Student: The target is a phosphomevalonate dehydratase small subunit-like domain-containing protein from Mesorhizobium.

Target sequence: MKGLEKSVLKRVGTFQLAGEALGSALVFSHALSFWGGIDVETGEIIDHSHPGLGQNVAGRILVMASGRGSSSSSSVLAEAIRRGTAPAGIILQRPDPILAVGAIVAEFLYDISMPLVVCDISGIVSGDRIAIGVGEDGGAIVSGI

Starting binder: MSEREERRRRIREFARRAREDPDVEIDEEHLDDYLEQARDEHPERYEPENERKARRRFRRLRRALRRAR

This is the structural model for those sequences.
């Protein structure tokens, strides 16, 4: 069984940064810090204390309850977006202003939009194919595909 | 203390407050600090047209964050 395929996933959320994305979910119960937790050159998770150690965020839909880490996570995320090693999109249970600033900076400087969405993340499992889209009212739509 | 060090201090303070309260508001001063930091690191990548377009989106983000409270 491939995650939520049997019951069509469709969640409405709120954008912290609007955009569209498609990718396979990478779901963690532990927050990932972009500062010190990923190799910005590759997208590899390098935090030896994180359950995702050795996995790669590039092009995935990263799903976690919240982000973690210092103000430097904003600049690391922005650089990862520029390099093409960032997630295709991020889905959070709760808002994260530090990640939001990183995504905004990347859009400001590089014209690259990585959507950042807040919605209910329960039941999403790693490997699920996920689409992030923009609804008619401007809200975020998170769908299984 | 240099302008760059003061900017870095303000950025660290914002991050500390954001960790304590994820609903903390991102204002234009915070954004300007982060943009100036990024421009220092990658000056060849700055394009004024990108900034003007993105400031409109930033104001929309602030409105969305306020309404989500």

Tutor: The structures and effects we discuss come from a structural model, so they are plausible predictions that no measurement has verified.

Student: What does the binder mutation A54L do in round 1?

Tutor: A54, in helix 3, lies against target E107 and F108. Leucine is predicted to diminish binding. The variant has no reliable placement, perhaps because this spot has too little room for a branched side chain.

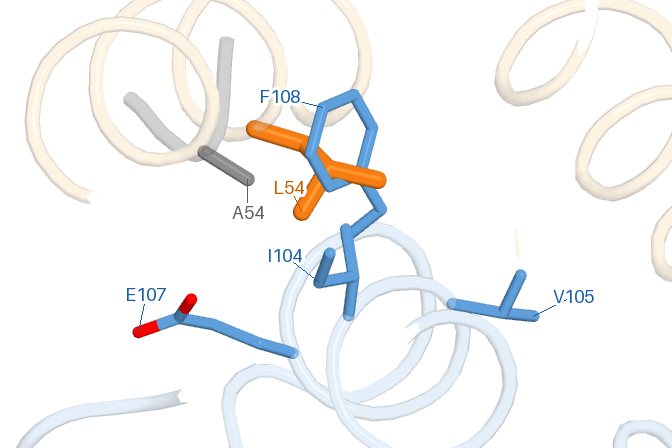
A54L overlaid on the reference pose near target E107 and F108, with the old side chain gray, the new one orange and target residues blue. Only one of the repeated predictions is pictured each time, with dashes for its possible hydrogen bonds; the text counts only contacts that most of the models share.

Student: Round 2 pairs R45F with K53R.

Tutor: Loop residue R45 touches target Y110 and the like-charged R82, while K53 in helix 3 forms a salt bridge with target D111. Predicted affinity decreases. Removing a possible repulsion is not enough, and with the binding mode uncertain, neither mutation can be singled out.

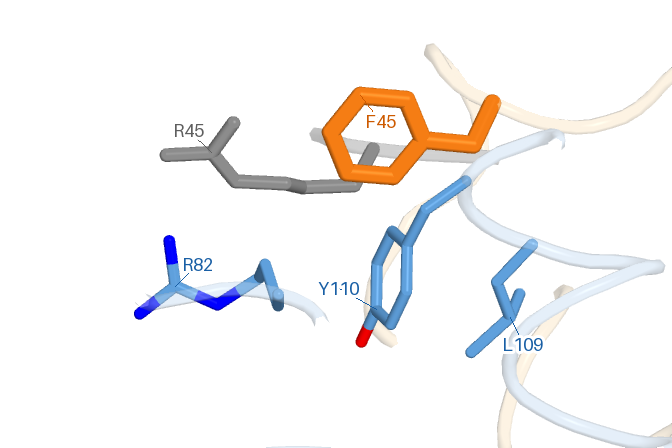
R45F beside target R82, L109 and Y110.

Student: And R39K in round 3?

Tutor: R39, in helix 2, only grazes target L109. Predicted binding is weaker, with no dependable pose. So marginal a contact does not explain the result.

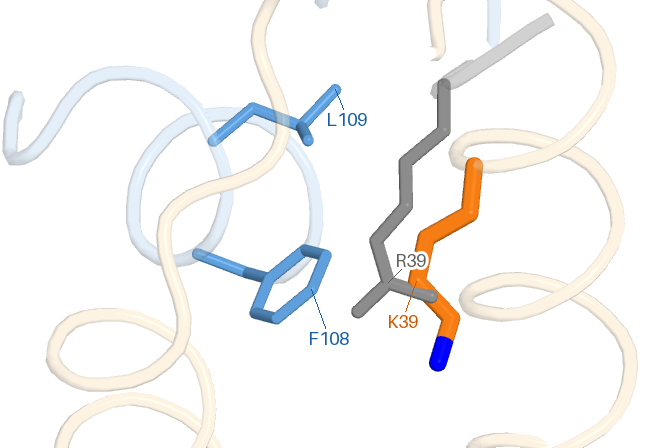
R39K near target F108 and L109.

Student: Round 4 combines L35E, R45Y and A54G.

Tutor: L35 in helix 2 covers target V105, F108 and L109; R45 meets target R82 and Y110, and A54 target E107 and F108. This is a large predicted loss, and the pose is unresolved. A charge against that hydrophobic patch could be costly, and glycine could loosen helix 3.

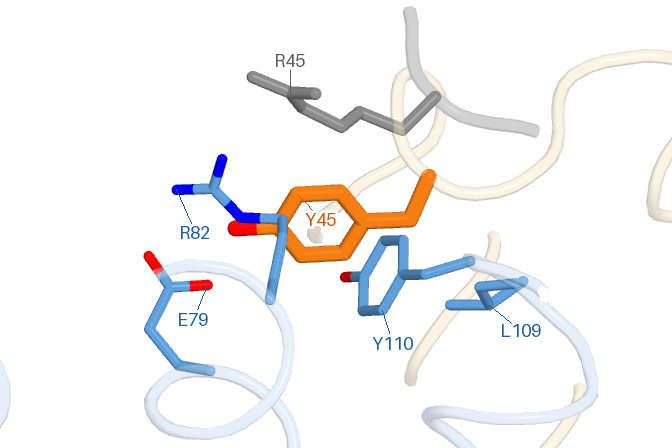
R45Y overlaid on the reference pose near target R82, L109 and Y110.

Student: What about I26F, H42Y and F58W in round 5?

Tutor: In the loops, I26 contacts target P97 and V101, and H42 brushes target E79 and Y110. F58 in helix 3 rests on target I104 and F108. The variant is predicted to bind far more weakly and cannot be placed reliably. Enlarging all three may crowd the interface, so the starting design remains the reference.

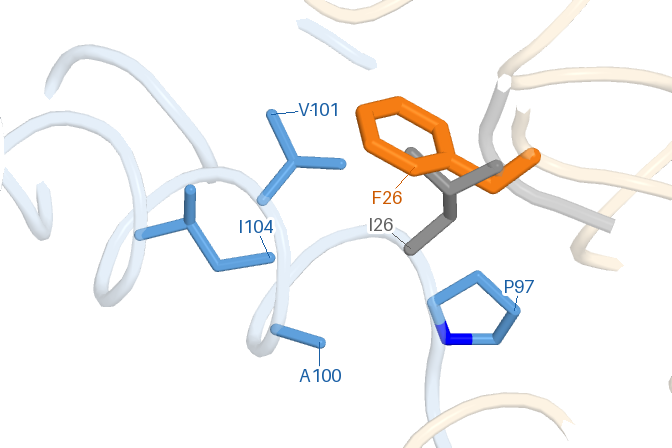
I26F near target P97, V101 and I104.

Student: Round 6 brings A18V, K53R and L61F.

Tutor: Binder A18 in helix 1 touches target P97 and I98, K53 pairs with target D111, and L61 in helix 3 meets target Q16. Together the mutations are predicted to boost binding, and all three enter the reference. V18 keeps the same partners, R53 bridges to target E107 as well as D111, and F61 extends to target P97 and A100. Binder A38 and Y46 also gain contact with target F108, though V24, I26 and L35 give up some packing. Fuller hydrophobic coverage and charge pairing probably help, but their shares are unknown.

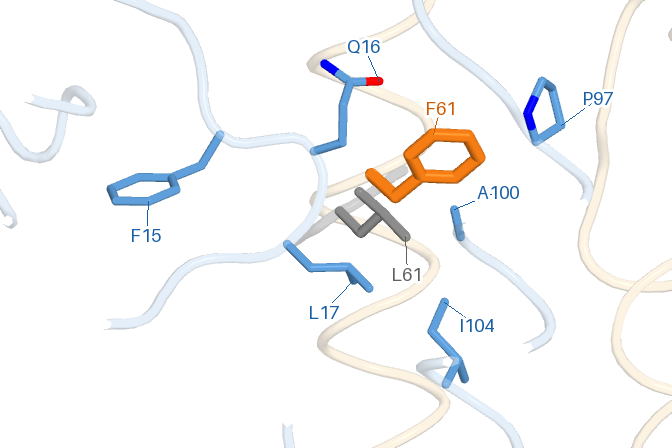
L61F among target Q16, P97 and A100.

Student: How does N50W fare in round 7?

Tutor: N50, in helix 3, now lies against target F108 and hydrogen-bonds to its backbone. Predicted affinity decreases sharply, and no convincing pose emerges. Tryptophan is probably too bulky to reproduce that close polar contact.

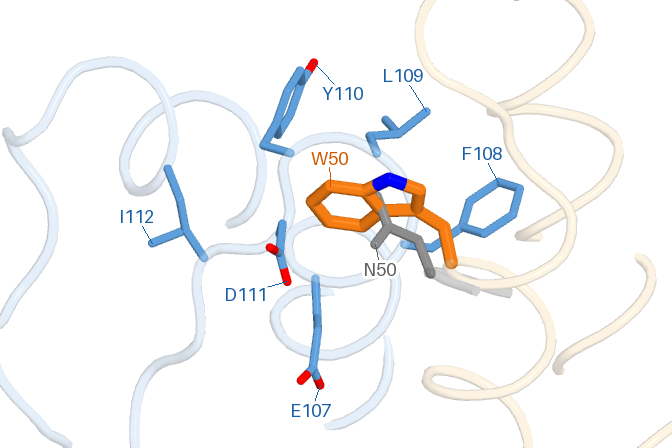
N50W overlaid on the reference pose near target F108, L109 and D111.

Student: Round 8 is R19E.

Tutor: R19, in helix 1, hydrogen-bonds to the backbone of target G67 and G69, touches target R68 and I98, and forms a salt bridge with target D96. The predicted loss is large, leaving the placement uncertain. Glutamate cannot supply those hydrogen bonds or pair with D96, which may matter in this particular reference.

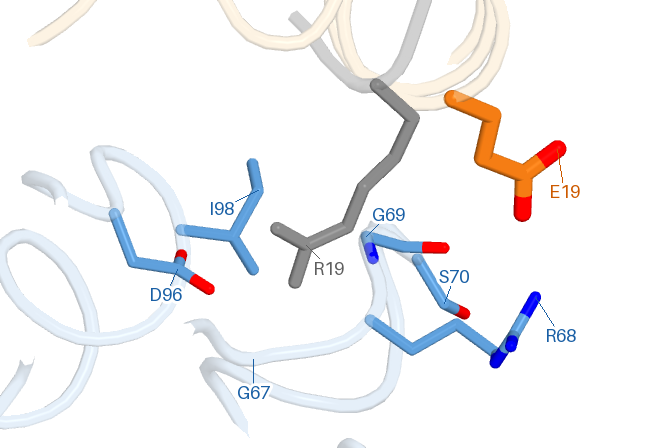
R19E near target G67, G69 and D96.

Student: What happens with V24F in round 9?

Tutor: Loop residue V24 has no consistent contact with the target in the reference. Predicted binding is much stronger, and F24 is carried forward. It makes no consistent contact either, and R19 loses its bond to target G67, so the contacts do not explain the gain. The ring might steady the binder's own fold.

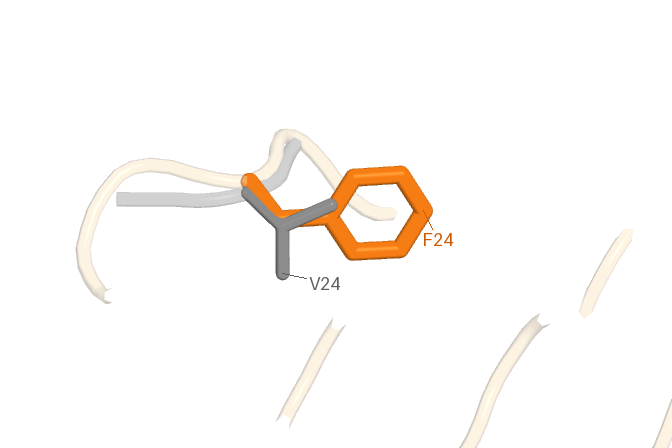
V24F, with no target residue close enough to be drawn.

Student: Round 10 tries R19I and A64I.

Tutor: R19 now bonds to the backbone of target R68 and G69 while keeping target D96 and I98. A64 in helix 3 skims target T14, F15 and Q16. The pair is predicted to diminish binding greatly, with no trustworthy pose. Lost polar contacts at 19 or crowding at 64 could be responsible.

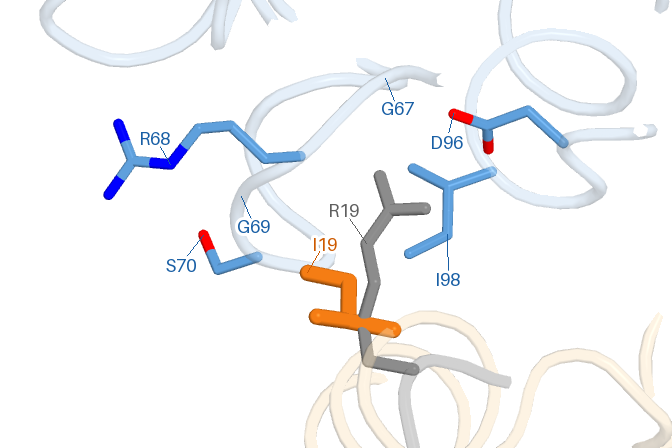
R19I overlaid on the reference pose near target R68, G69 and D96.

Student: And R19H with R57F in round 11?

Tutor: R19 has those same partners. R57 in helix 3 bonds to the backbone of target A18, lies on target I104 and forms a salt bridge with target E107. Predicted affinity decreases steeply, and the binding mode is unclear. Phenylalanine can make neither polar interaction, a plausible cause, though H19 may contribute.

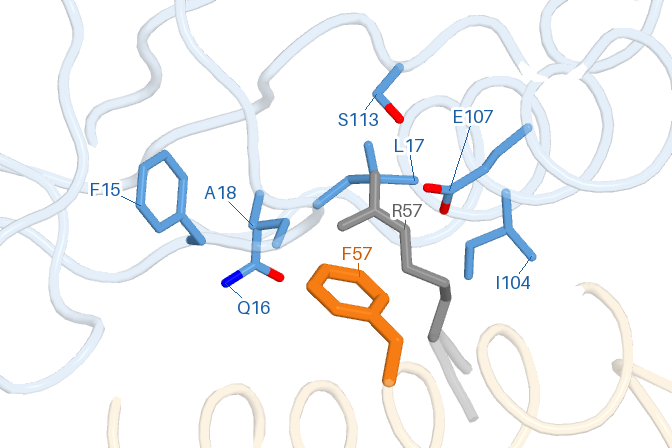
R57F near target A18, I104 and E107.

Student: Round 12 has R57V and F61Y.

Tutor: R57 holds target A18, I104 and E107, and F61 covers target Q16, P97 and A100. This variant is predicted to bind much more weakly. Y61 keeps the same partners, whereas V57 reaches only target L17. That points to the loss of arginine's interactions, although the added hydroxyl is not tested separately.

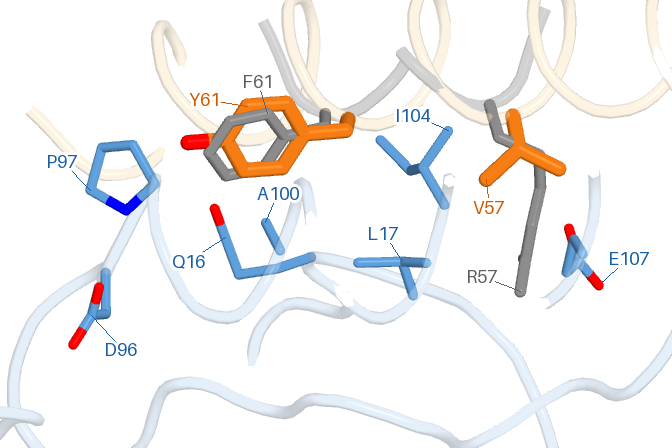
F61Y and R57V among target Q16, L17, P97 and E107.

Student: What of R12H, Y46F and A68E in round 13?

Tutor: R12 in helix 1 grazes target S71, loop residue Y46 contacts target F108, and A68 in helix 3 touches target P95. The result is a large predicted loss. Yet those contacts persist, E68 adds a hydrogen bond to target T14, and binder R19 and H42 gain bonds too. The contacts offer no explanation; extra hydrogen bonds need not mean a better design.

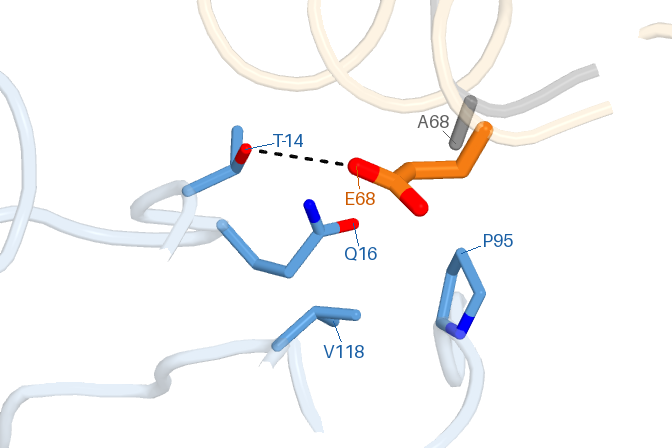
A68E near target T14 and P95.

Student: Round 14 puts R57F with F61K.

Tutor: Again, R57 engages target A18, I104 and E107, and F61 target Q16, P97 and A100. Predicted binding is far weaker, without a settled pose. Arginine's polar interactions are removed and a charge replaces a ring on a largely nonpolar patch; either could hurt.

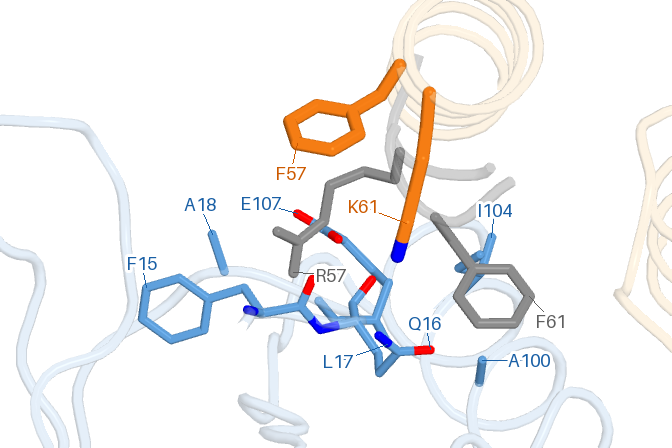
R57F and F61K overlaid on the reference pose near target Q16, A100 and E107.

Student: What does Y34E do in round 15?

Tutor: Y34, in helix 2, lies across target S74 and V101. Glutamate is predicted to diminish binding severely, and the placement becomes unreliable. The ring probably shields V101 in a way a smaller, polar side chain cannot.

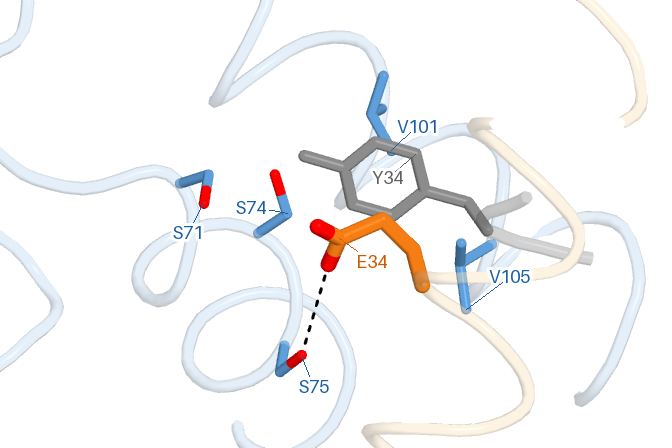
Y34E near target S74 and V101.

Student: Round 16 combines R19E and R39K.

Tutor: R19 engages target R68, G69, D96 and I98, while R39 just brushes target F108. Predicted affinity increases, and both mutations join the reference. E19 only grazes target G69, but K39 settles against target F108. Binder F14 replaces A15 against target I98, and R53 gains a bond to the backbone of target E107.

Each mutation alone gave a predicted loss in an earlier reference. Their pairing, or the mutations adopted since, may account for the difference, and R19's contacts appear dispensable in this setting.

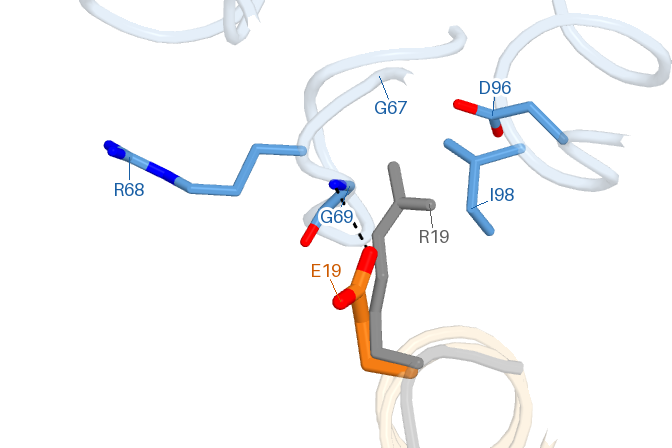
R19E near target R68, G69 and D96.

Student: Round 17 brings L35R and L65F.

Tutor: L35 contacts target F108, and L65 in helix 3 contacts target P95. The pair is predicted to bind far more weakly. The binder shifts, with R35 moving to target L109 and F65 to target P97 and A100. Binder A38 and K39 also leave target F108, and uncovering that ring probably outweighs the new contacts.

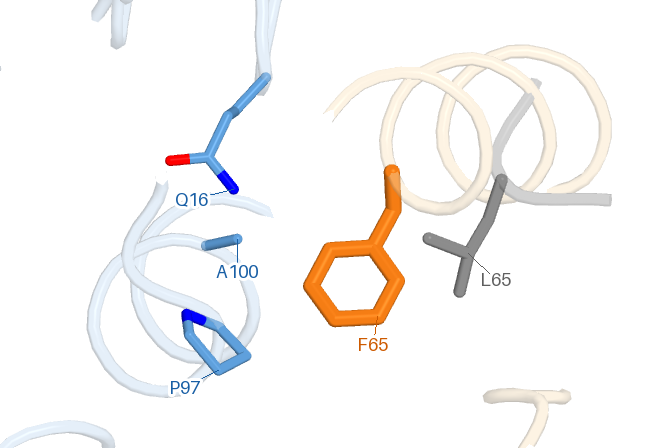
L65F near target P97 and A100, with the old binder overlaid on the new pose.

Student: How about F61M and L65E in round 18?

Tutor: F61 spans target Q16, P97 and A100, with L65 against target P95. Predicted affinity decreases greatly. M61 no longer reaches P97, and E65 trades P95 for a hydrogen bond to Q16. Binder R53 and R57 also lose some contact with target E107 and I104, respectively. A polar bond seems a poor exchange for covering the prolines.

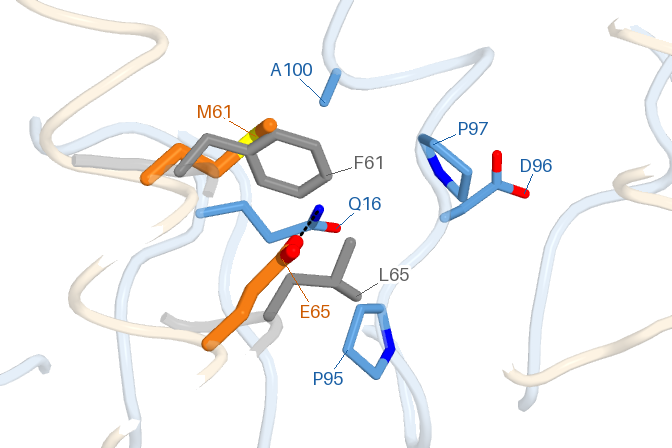
F61M and L65E near target Q16, P95 and P97.

Student: Round 19 tries Y34N, R57Y and A64F.

Tutor: Y34 covers target S74 and V101, R57 holds target A18, I104 and E107, and A64 skims target T14 to Q16. There is a large predicted loss. In a shifted pose, N34 bonds to the backbone of target S75, Y57 bonds to that of target Q16 and touches target L17, I104 and F108, and F64 meets target T14 and P95. However, the salt bridge from 57 is gone, and binder L35 and A38 leave target F108, which may cost more than is gained.

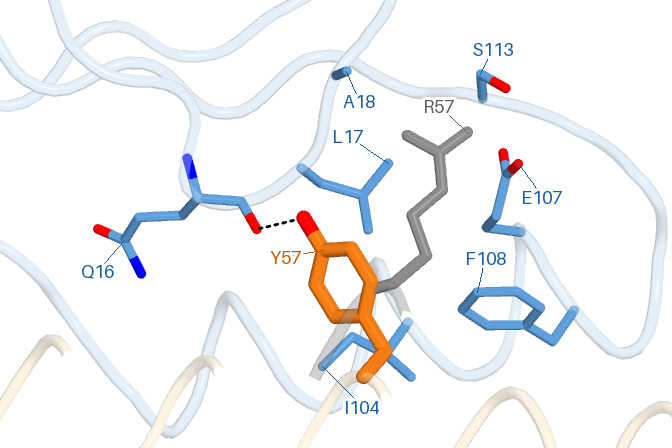
R57Y among target Q16, I104, E107 and F108.

Student: Which design comes out best, and what does this target want?

Tutor: The round 16 design, carrying A18V, R19E, V24F, R39K, K53R and L61F, has a confidently modelled interface and much stronger predicted binding than the start.

Final binder: MSEREERRRRIREFARRVEEDPDFEIDEEHLDDYLEQAKDEHPERYEPENERRARRRFRRFRRALRRAR

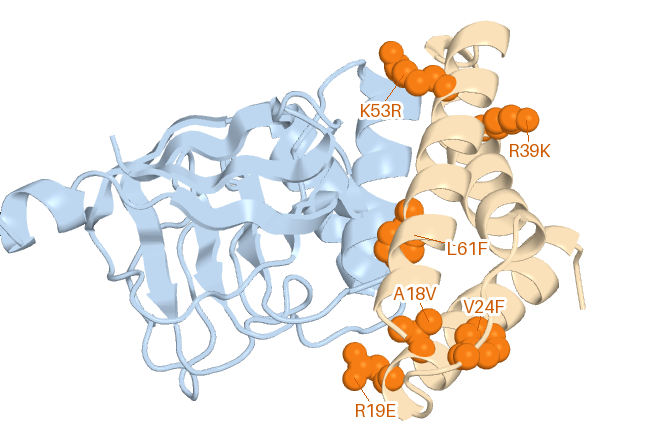
The final complex, with the target pale blue, the binder pale orange and the side chains that differ from the start as orange spheres.

Tutor: The predictions favor close packing around target F108 by binder L35, A38, K39, Y46, N50 and A54, with a small side chain at 54 and a compact hydrogen-bonding one at 50. They favor nonpolar coverage of target P95 to I104 by binder F14, V18, F58, F61 and L65, with an aromatic Y34 over target V101. Arginines at binder 53 and 57 suit the acidic target E107 and D111, although support for these and for F61 comes from combined mutations. Phenylalanine is favored at binder 24 despite lacking steady target contact, while the preferences at 19 and 39 depend on context.

The predictions argue against bulk at binder 50 or 54, charges replacing the hydrophobic contacts at 34, 35, 61 or 65, and giving up R57's salt bridge for more packing.